# Mutants of a minibinder against a bacterial DUF3630 family protein

Target, DUF3630 family protein (possibly a single domain): MGVDHSQSIYLPMSYELVDEVLESWCSAHQLQVSTEYKGEPVRSIQIVGARHSKIQIWVDPVSPAGIVSVHLWDYHSQRKEFSGPVDDLNTLLEEAYQLATKWLDRPKGNR

Starting binder: GPLTEEEFLEFIEDTGLAPTFYRRAPLSDEEVLEFLKQFFSEEEAEAALEFFMKYFREAYEAAQ

In silico complex, binder last:
Amino acid sequence: MGVDHSQSIYLPMSYELVDEVLESWCSAHQLQVSTEYKGEPVRSIQIVGARHSKIQIWVDPVSPAGIVSVHLWDYHSQRKEFSGPVDDLNTLLEEAYQLATKWLDRPKGNR
Amino acid sequence: GPLTEEEFLEFIEDTGLAPTFYRRAPLSDEEVLEFLKQFFSEEEAEAALEFFMKYFREAYEAAQ
């Protein structure tokens, strides 16, 4: 069953436009997404490297202007944000993932 | 005992709450402390505030 309604370019702050893309992307990369903790909604992904290093990616709700942000953090000093129109979300996720794999491949002394 | 830095980061890792914490970075220390008490005991909350400032508020301010 499809949804065929057009919507305004000013959407509520929500994960509604994120979830289908995020679920498909996570499935393709064999990743799990956390969606909630004690009533606090999130869209957060953990990636664990072969050297036991860890990276968190999270996706913010879509802004009223239709902008989504994807955040990357290594739990230390390395952070990166990828932002763009929600229609580009899959590309933003892939860019974040590619950078995350480079960070996870670094020796610990180079962080 | 008091909350350690490793325990704080493990909590963030396990819960996925980094976005929730980051969004609260511009709030006052008093508001953040009350937020932190939802997840940490009263005994732990002041240490949690120090780690919050290190990992979320400083990053938020640097990005502005």
């Amino acid at each position: 069953m499809g949804v065929d309604h057009s919507q305004s370019i000013y959407l509520p702050m929500s994960y509604e436009l994120v979830d289908e893309v995020l679920e498909s992307w996570c499935s393709a990369h064999q990743l799990q997404v956390s969606t909630e903790y004690k009533g606090e909604p999130v869209r957060s992904i953990q990636i664990v490297g072969a050297r036991h290093s860890k990276i968190q990616i999270w996706v913010d709700p879509v802004s009223p202007a239709g902008i989504v942000s994807v955040h990357l953090w290594d739990y230390h000093s390395q952070r990166k944000e990828f932002s763009g129109p929600v229609d580009d979300l899959n590309t933003l996720l892939e860019e974040a993932y590619q950078l995350a794999t480079k960070w996870l491949d670094r020796p610990k002394g180079n962080r | 005992g008091p909350l350690t830095e490793e325990e704080f980061l493990e909590f963030i890792e396990d819960t996925g709450l980094a976005p929730t914490f980051y969004r609260r970075a511009p709030l006052s220390d008093e508001e953040v402390l009350e937020f932190l008490k939802q997840f940490f005991s009263e005994e732990e909350a002041e240490a949690a505030l120090e780690f919050f400032m290190k990992y979320f508020r400083e990053a938020y301010e640097a990005a502005q």

The structures and binding outcomes below are all in silico predictions, not measurements.

## Mutant 1: F11Y, E13R, P19T

Together, F11Y, E13R and P19T were predicted to be severely damaging, leaving no reliable binding pose. In the starting binder, Phe11 lay against target Tyr37, Pro19 against target Val42 and Trp58, and Glu13 against target Tyr75 and Lys54, forming a salt bridge with the latter. Arginine could repel that lysine, but none of the mutations was tested alone.

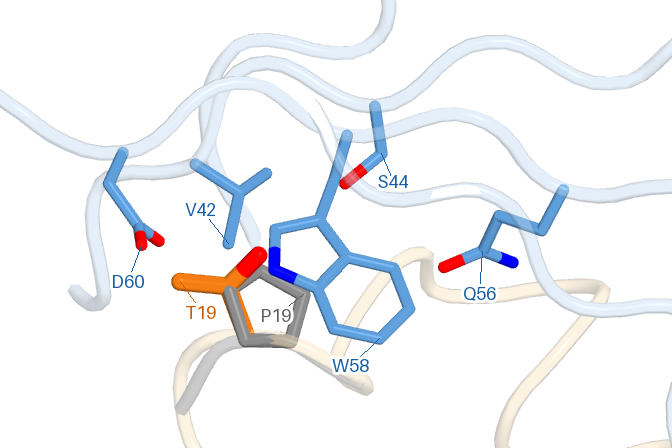
P19T overlaid on the earlier pose near target Val42 and Trp58, with the old side chain gray, the new one orange and target residues blue. These views use one predicted model apiece and draw its polar contacts as dashes; the text counts only contacts that most of the models share.

## Mutant 2: L9A

L9A was also predicted to be severely damaging, with no dependable placement of the binder. Leu9, in helix 1, had only grazed target Trp73 and Tyr75, which hardly explains so large an effect. The leucine may have supported the binder's own fold.

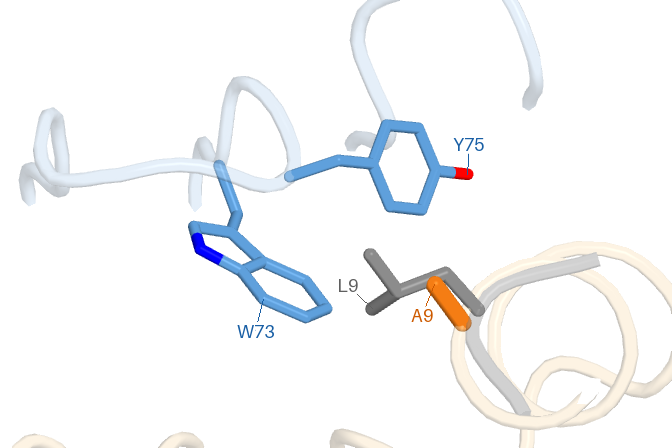
L9A overlaid on the earlier pose, beside target Trp73 and Tyr75.

## Mutant 3: F39K

The prediction for F39K was that it would be damaging. In helix 3, the binder traded packing on target Tyr37 for a salt bridge to target Glu40. Binder Phe11 also lost Tyr37, while Leu9 and Ile12 gained contact with target Trp73 and Tyr75, respectively. An exposed ion pair was probably a poor substitute for covering the Tyr37 ring.

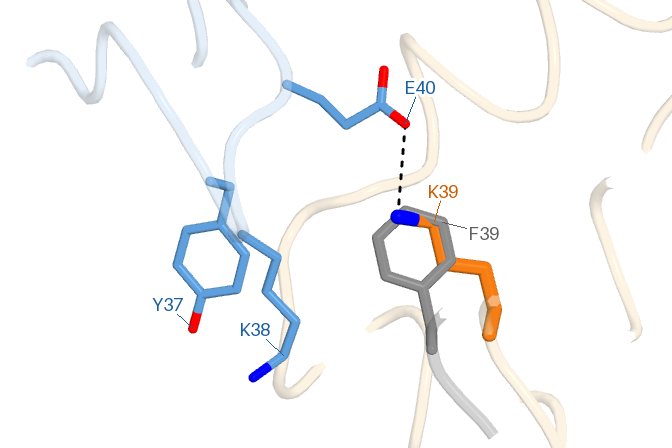
F39K with target Tyr37, Lys38 and Glu40.

## Mutant 4: L9I, E13W, F56R

Combining L9I, E13W and F56R was predicted to be highly damaging, and no trustworthy pose emerged. The mutations reshaped binder residue 9, removed the charge paired with target Lys54, and put a cation in place of the helix 4 ring that rested on target Trp73. Their separate effects could not be resolved.

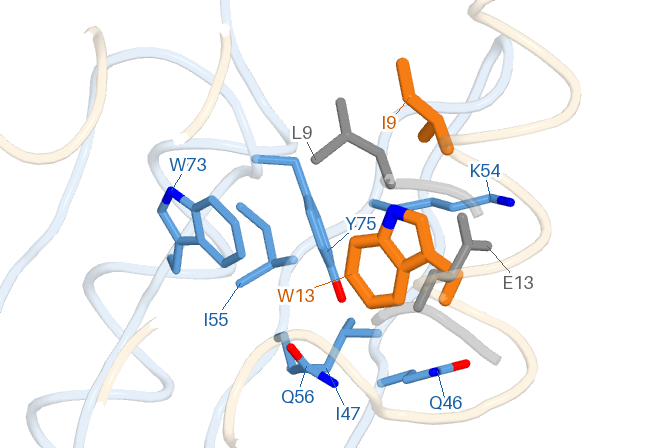
E13W and L9I near target Lys54, Trp73 and Tyr75.

## Mutant 5: L17W, T20K, F39V

L17W, T20K and F39V were jointly predicted to be severely damaging. Binder Leu17 and Phe39 had both packed against target Tyr37, and Thr20 against target Glu40, but the mutant could not be positioned with certainty. Enlarging one partner of Tyr37 while shrinking another may have spoiled the fit, although the lysine could also have contributed.

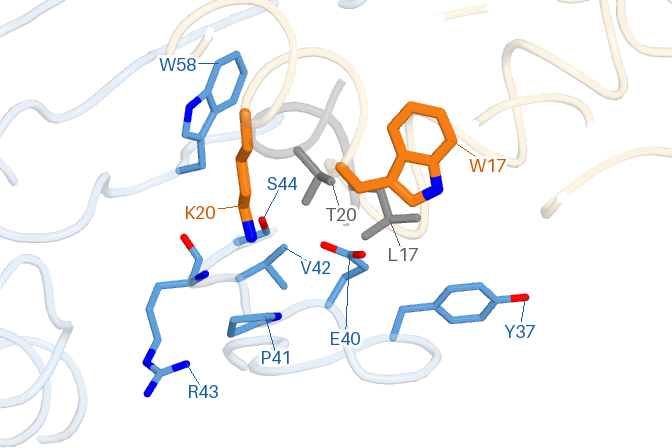
T20K and L17W overlaid on the earlier pose, near target Tyr37, Glu40 and Val42.

## Mutant 6: A59G

A59G was predicted to be damaging. Binder Ala59, in helix 4, had packed against target Arg79, whereas glycine scarcely reached it. A new contact between binder Tyr22 and target Trp58 did not compensate. Removing the methyl group probably cost nonpolar contact with the arginine and may have loosened the helix.

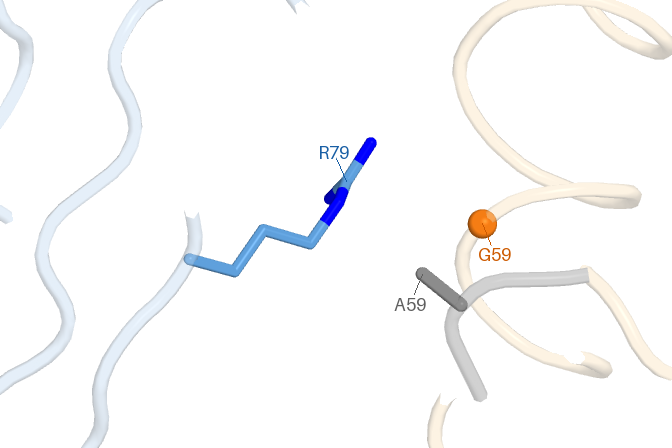
A59G beside target Arg79.

## Mutant 7: T15W, A59P, E61L

The combination of T15W, A59P and E61L was predicted to be advantageous, and all three were carried forward. In the binder, Trp15 only brushed target Tyr37, on which threonine had packed, and Pro59 maintained the contact with target Arg79. Neither glutamate nor leucine at position 61 consistently touched the target.

The pose shifted, however. Binder Leu9 settled on target Trp73, Ala18 met target Gln56, and the Glu13 backbone hydrogen-bonded to target Gln46. The binder gave up its Glu13 salt bridge to target Lys54, its Phe11 contact with target Tyr37 and its Gly16 backbone hydrogen bond to target Ser44. The benefit may have come from this reseating and could not be assigned to one mutation.

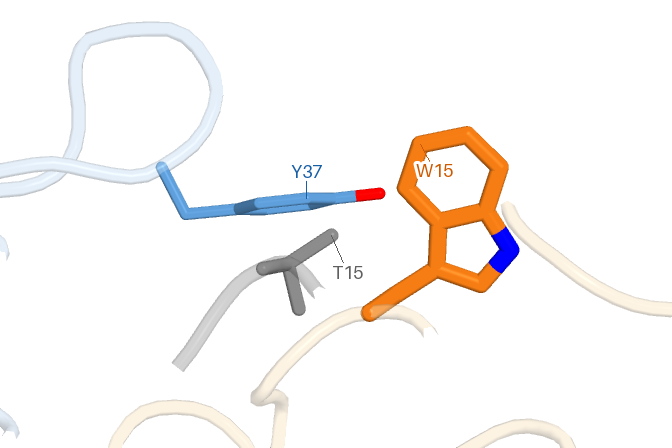
T15W beside target Tyr37.

## Mutant 8: R24L

Introduced into the new best design so far, R24L was predicted to be severely damaging, with no credible pose. Binder Arg24, in helix 2, had formed a salt bridge with target Glu40. Leucine cannot pair with a carboxylate, so the result suggested that this charge helped anchor the helix.

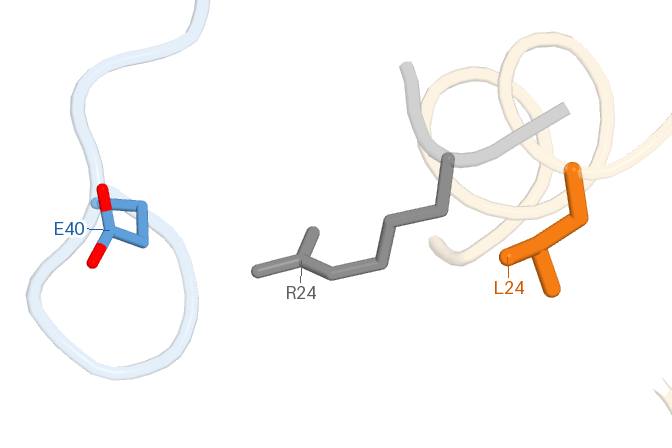
R24L beside target Glu40.

## Mutant 9: A63M

A63M was predicted to be tolerated, making essentially no difference, and was not retained. Near the end of helix 4, methionine packed against target Glu81, which alanine had hardly reached. Nonpolar contact with a charged residue at the edge of the interface apparently offered little.

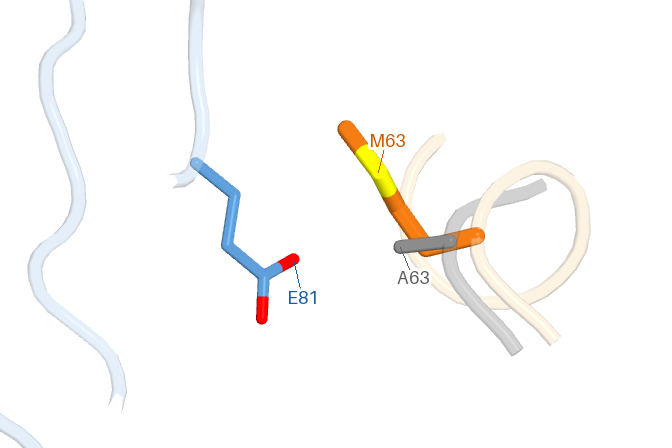
A63M beside target Glu81.

## Mutant 10: E13I, L17V, Y55L

As a set, E13I, L17V and Y55L were predicted to be highly damaging, and the binder's position became uncertain. Its Glu13 had contacted target Gln46, Lys54 and Tyr75, and Leu17 had rested on target Tyr37. Tyr55 had packed on target Trp73 and made a backbone hydrogen bond to target Arg79. Isoleucine and valine branch close to the backbone and suit helices less well than the residues they replaced, a possible but untested cause.

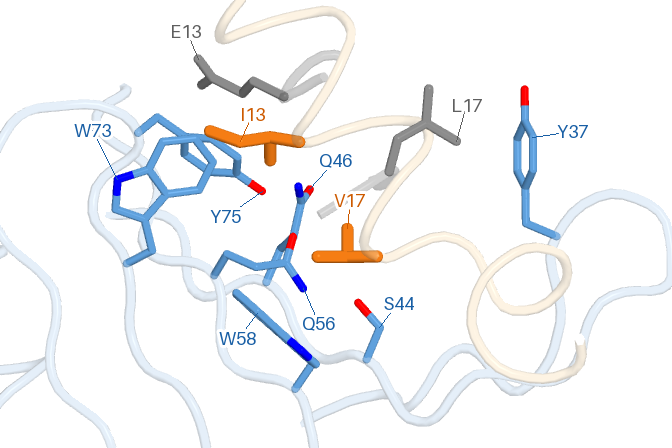
E13I and L17V overlaid on the earlier pose, near target Tyr37, Gln46 and Tyr75.

## Mutant 11: L17Y

Predicted binding was virtually unchanged by L17Y, which was tolerated but not kept. Like leucine, the tyrosine packed against target Tyr37, and the backbone of binder Gly16 gained a hydrogen bond to target Gln56. This helix 2 position seemed to have room for a ring without profiting from one.

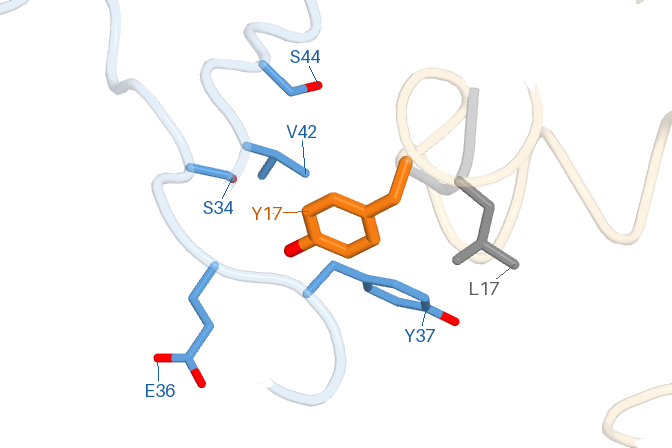
L17Y with target Tyr37, Val42 and Ser44.

## Mutant 12: T20V

T20V was predicted to be advantageous and joined the best design so far. Binder Thr20 had packed only on target Glu40, while valine also engaged target Tyr37. Binder Arg23 lost its packing on Glu40. Valine resembles threonine with a methyl in place of the hydroxyl, so the gain probably reflected a more nonpolar surface against the tyrosine ring.

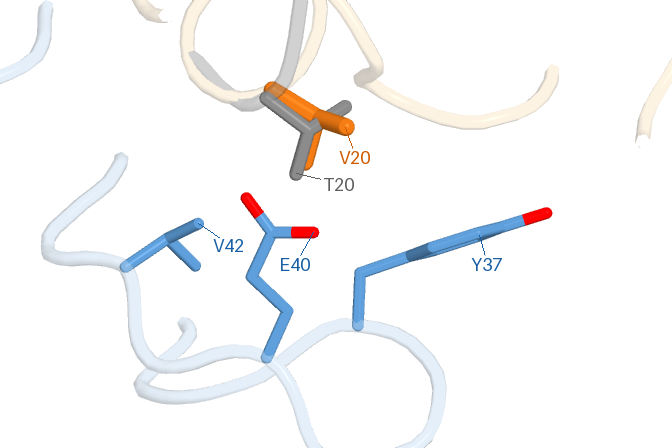
T20V with target Tyr37, Glu40 and Val42.

## Mutant 13: G16Q

Added next, G16Q was predicted to be advantageous and was carried forward. Gly16, in the loop between binder helices 1 and 2, had made only glancing contact with target Gln46, Gln56 and Tyr75. Glutamine packed against Gln46 and formed a backbone hydrogen bond to Gln56, while binder Ala18 switched from packing on Gln56 to a backbone hydrogen bond with it. The long, neutral, polar side chain probably filled a gap and steadied the loop against these target amides.

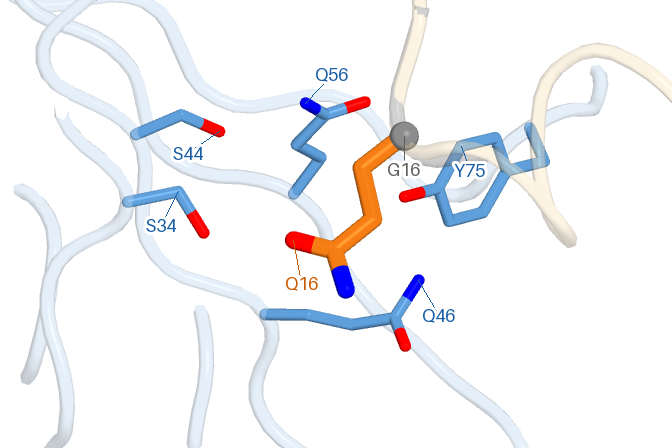
G16Q with target Gln46, Gln56 and Tyr75.

## Mutant 14: V20E

Severe damage was predicted for V20E, which yielded no convincing pose. Binder Val20 had lain against target Tyr37 and Glu40. Glutamate would put a negative charge next to Glu40 and withdraw nonpolar cover from the ring, and both effects probably counted against it.

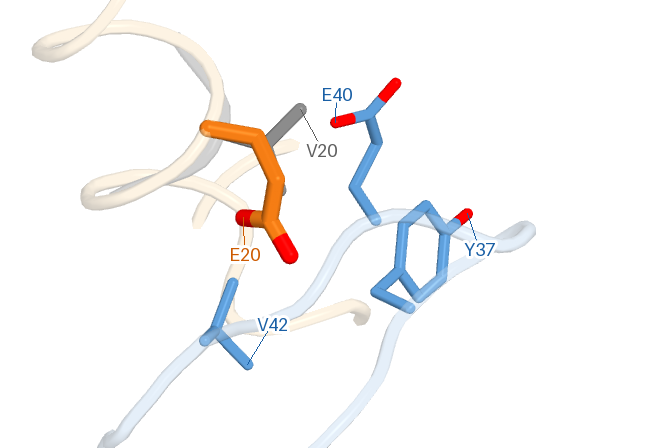
V20E with target Tyr37, Glu40 and Val42.

## Mutant 15: F56L

F56L was predicted to be damaging. Binder Phe56 had packed against target Trp73, but leucine made only marginal contact. Hydrophobicity alone was apparently insufficient here, and the reach and flat face of the phenyl ring seemed to matter.

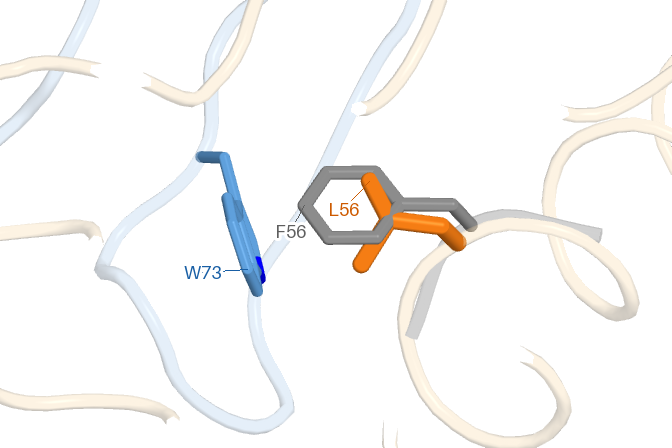
F56L beside target Trp73.

## Mutant 16: Q16A

Truncating the loop residue with Q16A was predicted to be severely damaging. Alanine kept no stable contact with the target, losing both the packing on target Gln46 and the backbone hydrogen bond to target Gln56. The pose shifted, and binder Ala18 also lost its bond to Gln56. Alanine seemingly offered neither the reach of glutamine nor the backbone freedom of the original glycine.

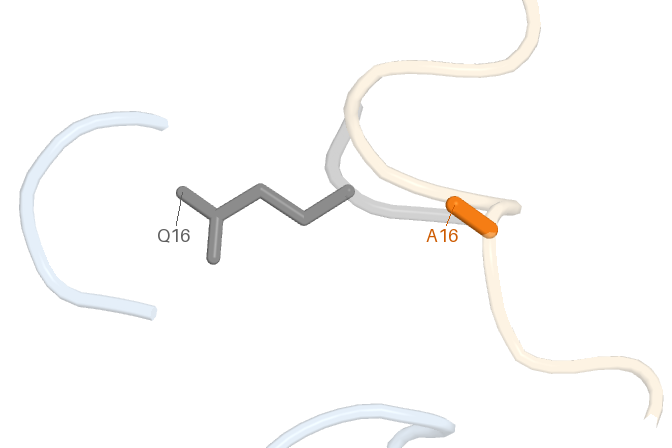
Q16A, with the old binder overlaid on the new pose and no target residue near enough to be drawn.

## Mutant 17: A18L

A18L was predicted to be highly damaging. Binder Ala18, early in helix 2, had nestled against target Trp58 and Trp73. Leucine touched both, along with target Gln56 and Tyr75, but the backbone hydrogen bond to Gln56 disappeared. The larger side chain probably acted as a wedge, touching more residues while keeping the backbone from seating closely.

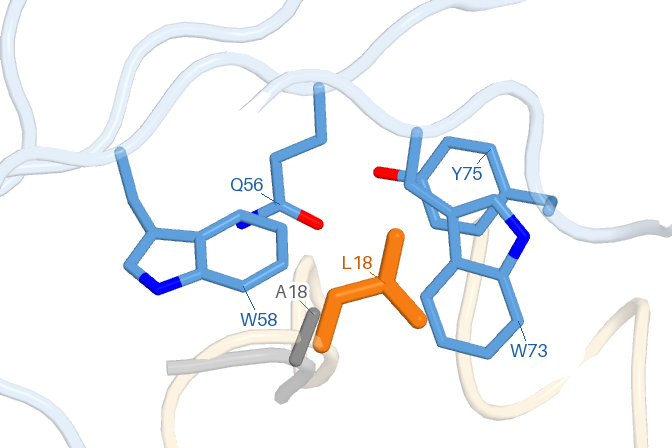
A18L among target Gln56, Trp58, Trp73 and Tyr75.

## Mutant 18: E13S, V20F, Y55L

E13S, V20F and Y55L were together predicted to be tolerated, with no appreciable net change, and were not adopted. Binder Ser13 kept the contacts with target Gln46 and Tyr75 and hydrogen-bonded to target Lys54, which also gained a salt bridge from binder Asp14. Phe20 extended the packing of valine to target Val42. Leu55 preserved the contacts with target Trp73 and Arg79, suggesting that Y55L alone did not account for mutant 10.

Binder Gln16 formed new hydrogen bonds to target Ser44 and Gln56, but both backbone bonds to Gln56 were lost, as was the contact of binder Ile12 with target Tyr75. These gains and losses may have offset one another.

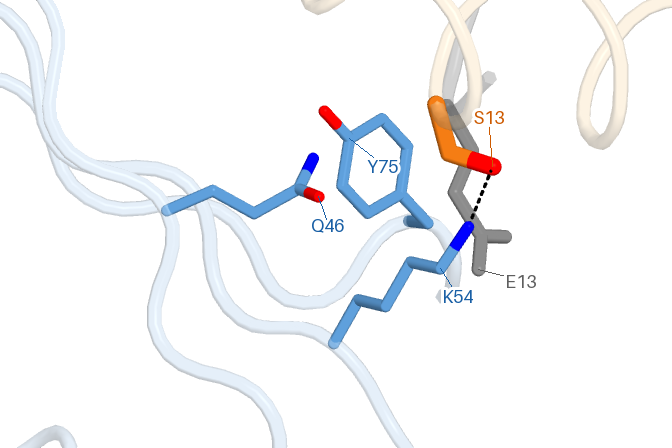
E13S with target Gln46, Lys54 and Tyr75.

## Final design

The best design overall was mutant 13, carrying T15W, G16Q, T20V, A59P and E61L. Its predicted binding was far better than that of the starting binder, and its interface was modelled with confidence.

Final binder: GPLTEEEFLEFIEDWQLAPVFYRRAPLSDEEVLEFLKQFFSEEEAEAALEFFMKYFREPYLAAQ

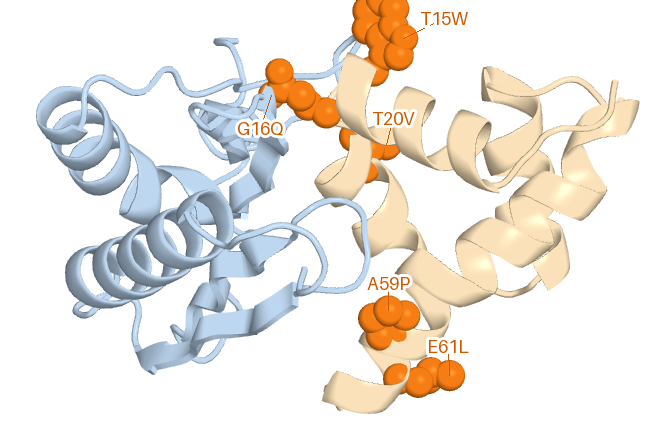
The final complex, with the target pale blue, the binder pale orange and side chains that differ from the start shown as orange spheres.

## What the predictions favored

The predictions favored nonpolar cover for the target's aromatic residues. In the final model, binder Trp15, Leu17, Val20 and Phe39 surrounded target Tyr37. Binder Leu9, Ile12, Ala18, Tyr55 and Phe56 covered target Trp73, and Ala18, Pro19 and Tyr22 met target Trp58. Size mattered by position: the predictions preferred a small residue at 18, a ring at 56 and leucine over alanine at 9, while accepting leucine or tyrosine at 17.

The favored polar contacts were equally specific. Glutamine at binder position 16 packed on target Gln46, and backbone hydrogen bonds from positions 16 and 18 held target Gln56. Target Glu40 paired with binder Arg23 and Arg24, whereas a salt bridge from position 13 to target Lys54 appeared dispensable. In helix 4, the Tyr55 backbone and Pro59 engaged target Arg79.

The predictions argued against alanine at binder position 16, added bulk at 18, an acid at 20, removal of the charge at 24, lysine at 39 and glycine at 59. Additional contacts alone did not ensure better predicted binding, especially when they displaced aromatic packing or a backbone hydrogen bond.